User: The target is a type IV toxin-antitoxin system AbiEi family antitoxin domain-containing protein from Bacillota.

Target sequence: MKKEWHELGLTEISTVYGRPIRLYNAERTLCDIFRQRSKVDADLLNDSMKRYLARKEKNVPQLLRYAEQLRVSTPIRKYVEILL

Starting binder: QSKAERLERLLYQFEFLAGLYQVLYGPDSQSTFQEFRDKFLELIEELEDSDDEDDVIKKMKKLVIEAAKEVAKAFKGSKKSFKKFMKALIEEQ

Reply: Every structure here, and every gain, loss or tie, is computed rather than measured.

User: Binder Leu41 grazes target Arg19. Suppose we mutate leucine 41 to methionine. Is that a predicted upgrade?

Reply: No, more of a wash. Methionine also just brushes Arg19, so little seems to change. The starting design remains the incumbent.

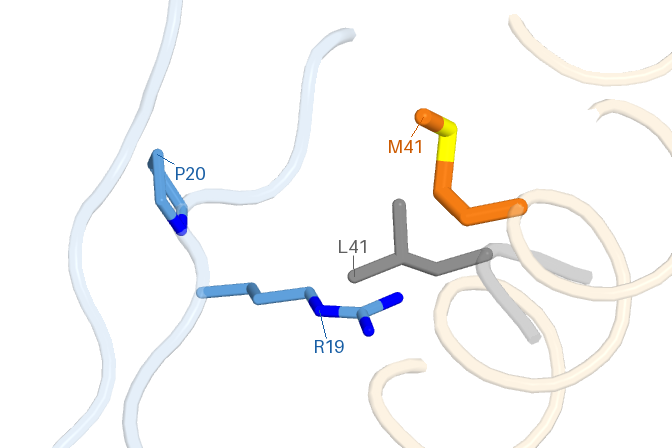
Leucine 41 to methionine near target Arg19 and Pro20, with the old side chain gray, the new orange and target residues blue. Here and below, any dashes link polar atoms that lie close in one sampled model; the text goes by what most predictions agree on, which may be fewer bonds.

User: Binder Ser78, in a loop, has no steady target contact. With serine 78 to glycine, does the modelled hold differ?

Reply: Not really. Glycine makes no lasting contact either, and the incumbent stays.

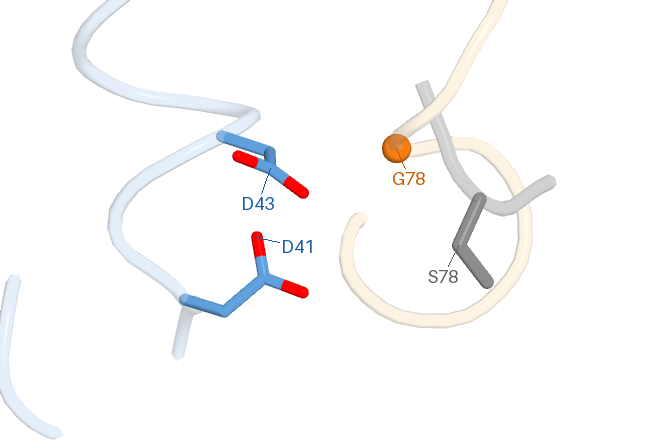
Serine 78 to glycine, with target Asp41 and Asp43.

User: Binder Phe14 also lacks a steady contact. After phenylalanine 14 to tyrosine, how well is the design expected to bind?

Reply: Probably about as well as before. Tyrosine reaches target Ile21, but that apparently adds too little, and the mutation is not kept.

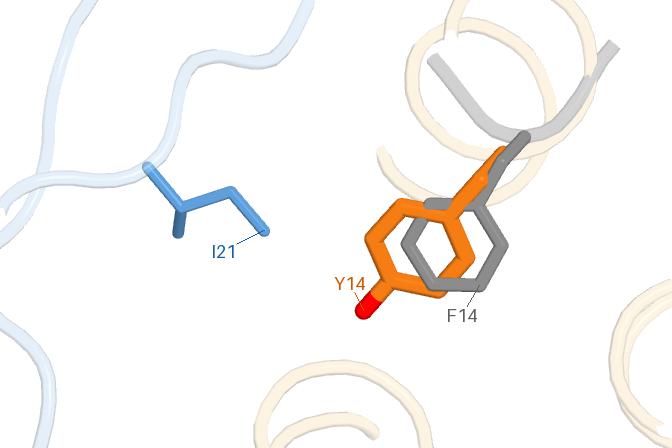
Phenylalanine 14 to tyrosine, with target Ile21.

User: Binder Glu15, in the first helix, rests against target Tyr24. Describe the change in predicted affinity from glutamate 15 to tyrosine.

Reply: It rises sharply, making this design the incumbent. Tyrosine lies against target His6, Leu10, Arg22, Leu23 and Tyr24, and its backbone hydrogen-bonds to that of Tyr24. A broad aromatic ring likely covers this partly hydrophobic strand surface better than a charged carboxylate.

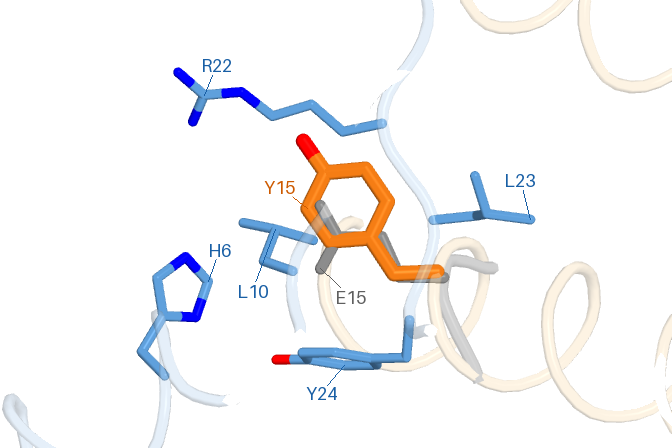
Glutamate 15 to tyrosine, with target His6, Leu10, Arg22, Leu23 and Tyr24.

User: Binder Pro27, in a loop, touches target Glu57. Is proline 27 to isoleucine predicted to be stronger or weaker than the incumbent?

Reply: Stronger, so it joins Tyr15 in the new incumbent. Isoleucine hardly meets Glu57, but binder Leu24 gains contact with target Leu44 and Ser48, and binder Phe82 with Leu44. The benefit may be indirect, with the loss of proline's rigid ring letting the helices settle.

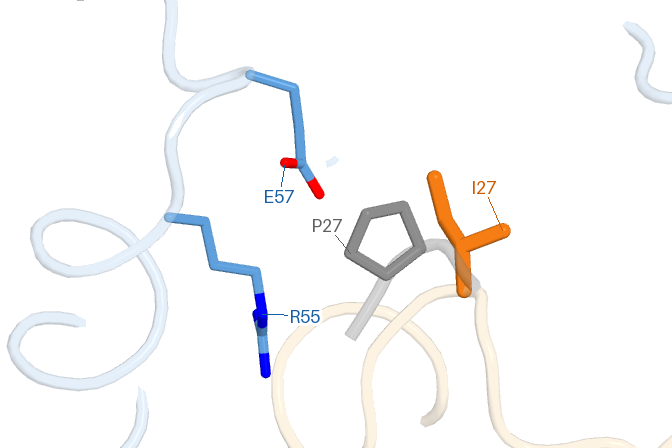
Proline 27 to isoleucine, with target Arg55 and Glu57.

User: Binder Phe16 sits against target Thr29, Asp32 and Ile33. Which better describes phenylalanine 16 to isoleucine in the predictions, a stronger binder or a weaker one?

Reply: A much weaker one, so Phe16 stays. Isoleucine touches target Tyr24 and Asp32 but misses Thr29 and Ile33, and binder Tyr15 loses its backbone hydrogen bond. The shorter, branched side chain probably cannot fill the ring's place.

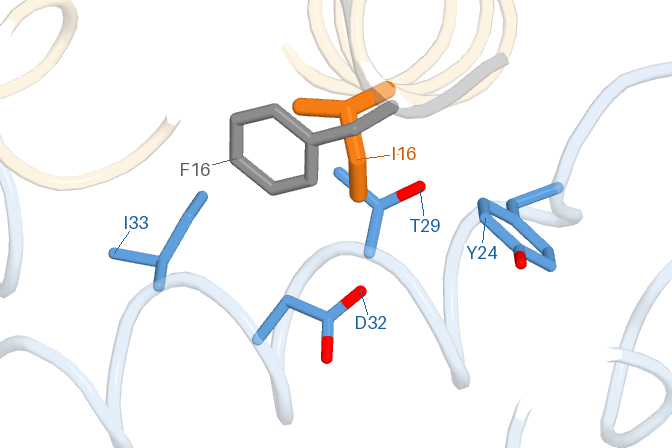
Phenylalanine 16 to isoleucine, with target Tyr24, Thr29, Asp32 and Ile33.

User: Binder Tyr15 now covers target Leu10, Arg22, Leu23 and Tyr24. Would tyrosine 15 to histidine be a predicted upgrade?

Reply: No, a large downgrade, and the incumbent stands. Histidine keeps the backbone hydrogen bond but loses target Leu23. That bond alone is evidently not enough, and the smaller, more polar ring likely covers the patch poorly.

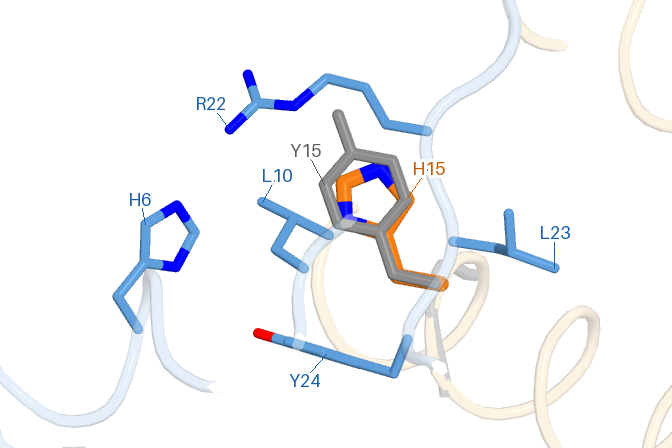
Tyrosine 15 to histidine, with target His6, Leu10, Arg22, Leu23 and Tyr24.

User: Binder Ser81, in the fourth helix, hydrogen-bonds to target Asp41. Does serine 81 to threonine change the modelled hold?

Reply: Yes, it loses hold, so serine stays. Threonine keeps the bond and presses against Asp41, but binder Leu24 and Phe82 both leave target Leu44. The added methyl may nudge the helix out of position.

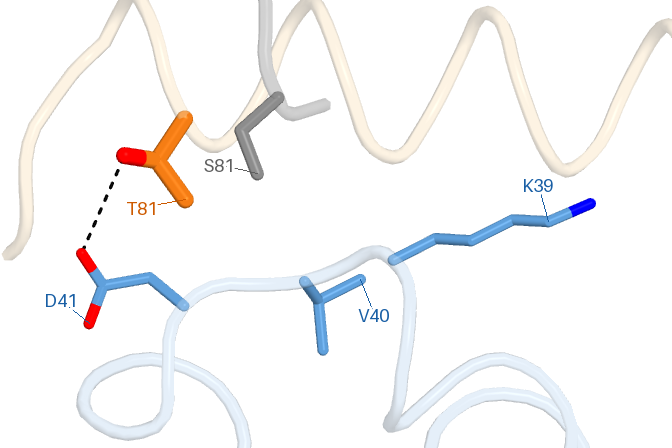
Serine 81 to threonine, with target Lys39, Val40 and Asp41.

User: In the incumbent, binder Leu41 contacts target Arg19 and Ile21. After leucine 41 to asparagine, what binding is expected?

Reply: Probably about the same, and leucine stays. Asparagine keeps Arg19 and gives up Ile21. With methionine also neutral, this position seems to contribute little.

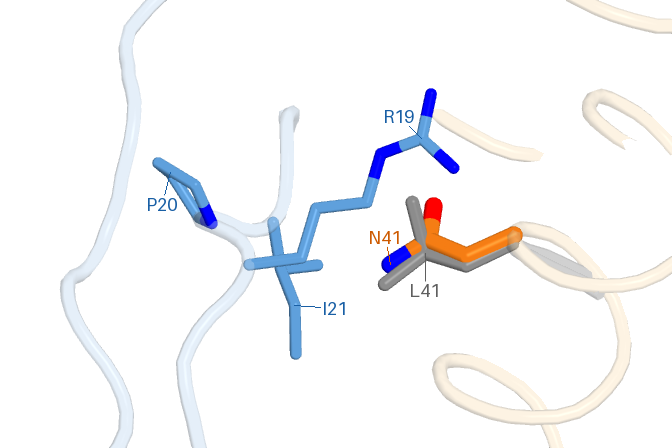
Leucine 41 to asparagine, with target Arg19, Pro20 and Ile21.

User: Binder Leu20 nestles against target Thr29 and Leu44. What does leucine 20 to methionine do to predicted affinity?

Reply: It falls, leaving the incumbent in place. Methionine keeps Thr29 but trades Leu44 for Ile33, and binder Leu24 also slips off Leu44. Leucine's compact, branched shape probably fits better.

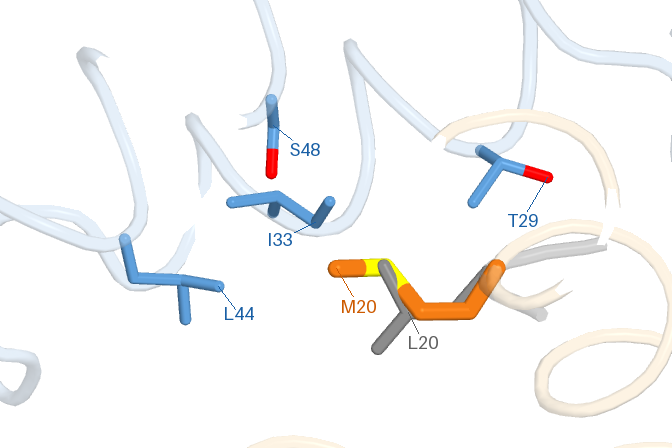
Leucine 20 to methionine, with target Thr29, Ile33, Leu44 and Ser48.

User: Back to binder Phe16, against target Thr29, Asp32 and Ile33. Is phenylalanine 16 to arginine modelled as stronger or weaker?

Reply: Weaker, so it is dropped. Arginine touches only target Tyr24 and forms no salt bridge with Asp32, while binder Tyr12 loses its hydrogen bond to that aspartate. The site seems to reward nonpolar filling over an opposite charge.

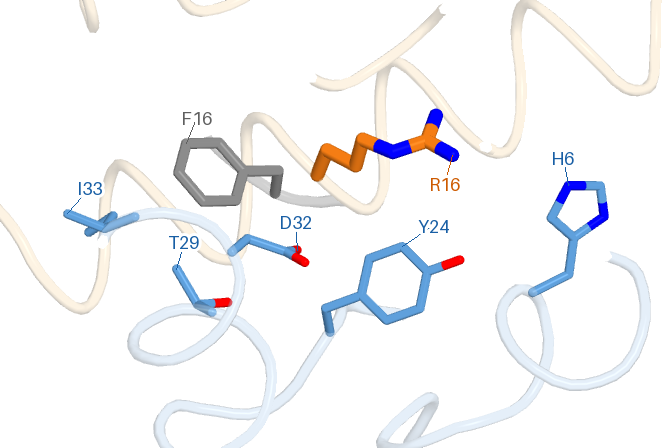
Phenylalanine 16 to arginine, with target His6, Tyr24, Thr29, Asp32 and Ile33.

User: Binder Tyr15 spans target Leu10 and Arg22 through Tyr24. Does tyrosine 15 to lysine give a stronger or a weaker predicted binder?

Reply: A weaker one, and tyrosine stays. Lysine still reaches target Leu10, Leu23 and Tyr24, but loses Arg22 and the backbone hydrogen bond. A slender, positive chain is probably a poor substitute for a broad ring beside an arginine.

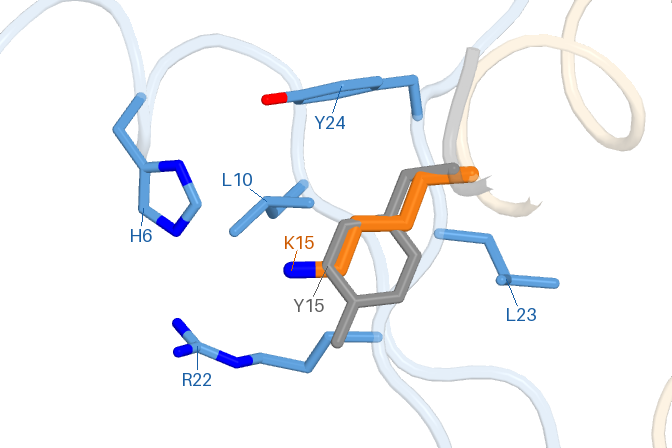
Tyrosine 15 to lysine, with target His6, Leu10, Arg22, Leu23 and Tyr24.

User: Binder Ala88 touches target Gln36 and Lys39. Suppose we try alanine 88 to leucine. Is that an upgrade in the predictions?

Reply: No, a downgrade, so alanine stays. Leucine keeps only Lys39, and neighbouring binder Leu89 also loses Gln36. The extra bulk may hold this helix away from the target.

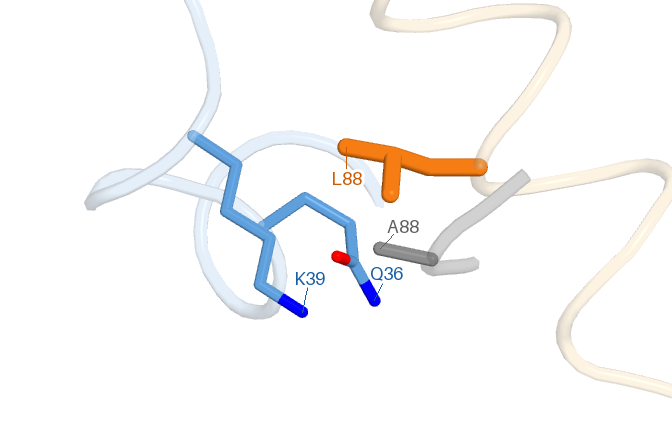
Alanine 88 to leucine, with target Gln36 and Lys39.

User: Binder Phe75, in a loop, leans on target Leu44. With phenylalanine 75 to aspartate, is the computed hold any different?

Reply: Yes, it is far poorer, and the incumbent stands. Aspartate finds no stable partner, and binder Leu24 loses target Leu44 and Ser48. A carboxylate likely disrupts the hydrophobic cluster around Leu44.

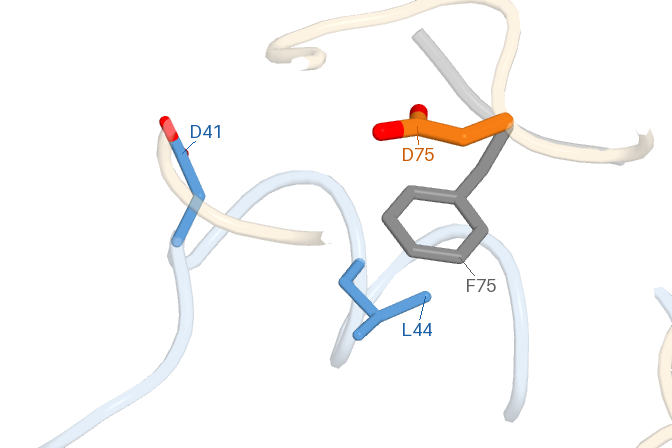
Phenylalanine 75 to aspartate, with target Asp41 and Leu44.

User: Binder Phe16 still contacts target Thr29, Asp32 and Ile33. After phenylalanine 16 to tyrosine, how well is the design expected to bind?

Reply: Probably less well, so phenylalanine stays. Tyrosine touches target Tyr24 and Asp32, and binder Tyr12 and Tyr15 lose their hydrogen bonds. Like isoleucine and arginine, it misses Thr29 and Ile33, suggesting a snug site that poorly accommodates even an added hydroxyl.

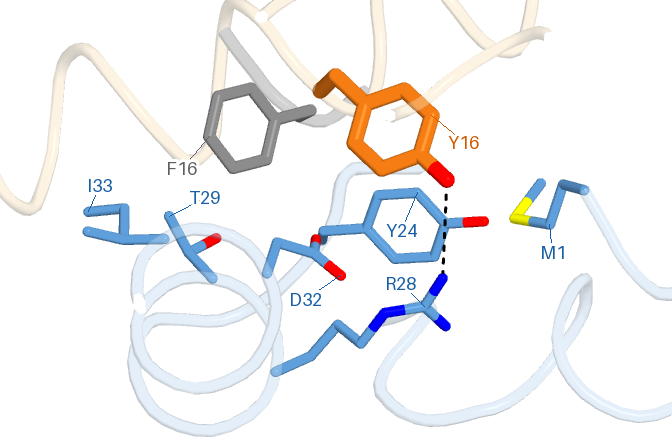
Phenylalanine 16 to tyrosine, with target Met1, Tyr24, Arg28, Thr29, Asp32 and Ile33.

User: Binder Phe82 rests on target Leu44. Describe the change in predicted affinity from phenylalanine 82 to leucine.

Reply: It falls, and the mutation is not kept. Leucine makes no steady target contact, probably because it is too short to reach Leu44.

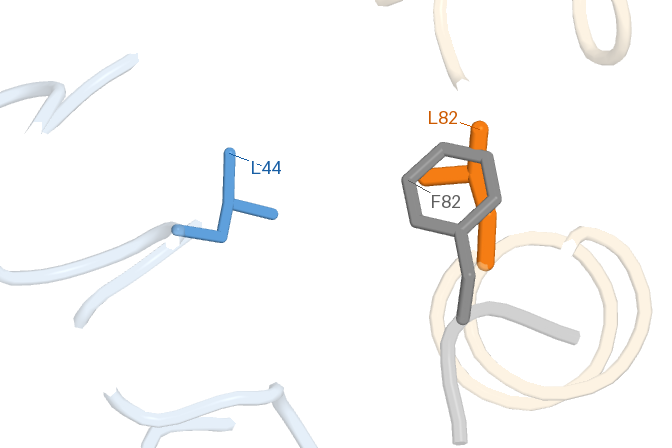
Phenylalanine 82 to leucine, with target Leu44.

User: Which design is best overall?

Reply: The one combining glutamate 15 to tyrosine with proline 27 to isoleucine. It is predicted to bind far better than the start, with a confidently modelled interface.

Final sequence: QSKAERLERLLYQFYFLAGLYQVLYGIDSQSTFQEFRDKFLELIEELEDSDDEDDVIKKMKKLVIEAAKEVAKAFKGSKKSFKKFMKALIEEQ

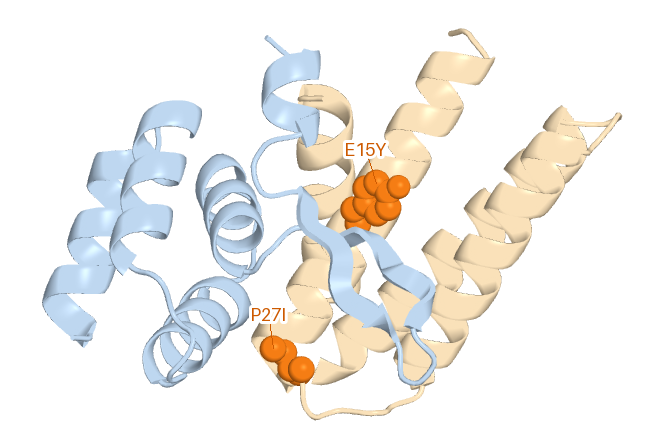
The whole final complex, target pale blue and binder pale orange, with side chains that differ from the start as orange spheres.

User: What does this target want from a binder?

Reply: The predictions favor well-fitted aromatic and hydrophobic side chains. They prefer tyrosine at binder position 15, over target Leu10 and Arg22 through Tyr24, and phenylalanine at 16, against target Thr29, Asp32 and Ile33. Binder Leu20, Leu24, Phe75 and Phe82 surround target Leu44, though Leu24 itself is untested. Isoleucine is favored over proline at binder position 27, probably indirectly.

Binder positions 81 and 88 do better small, as serine and alanine, while 14, 41 and 78 tolerate the mutations tried. The predictions argue against charge at 15, 16 or 75, smaller side chains at 15, 16 or 82, and even modest changes such as tyrosine at 16 or methionine at 20.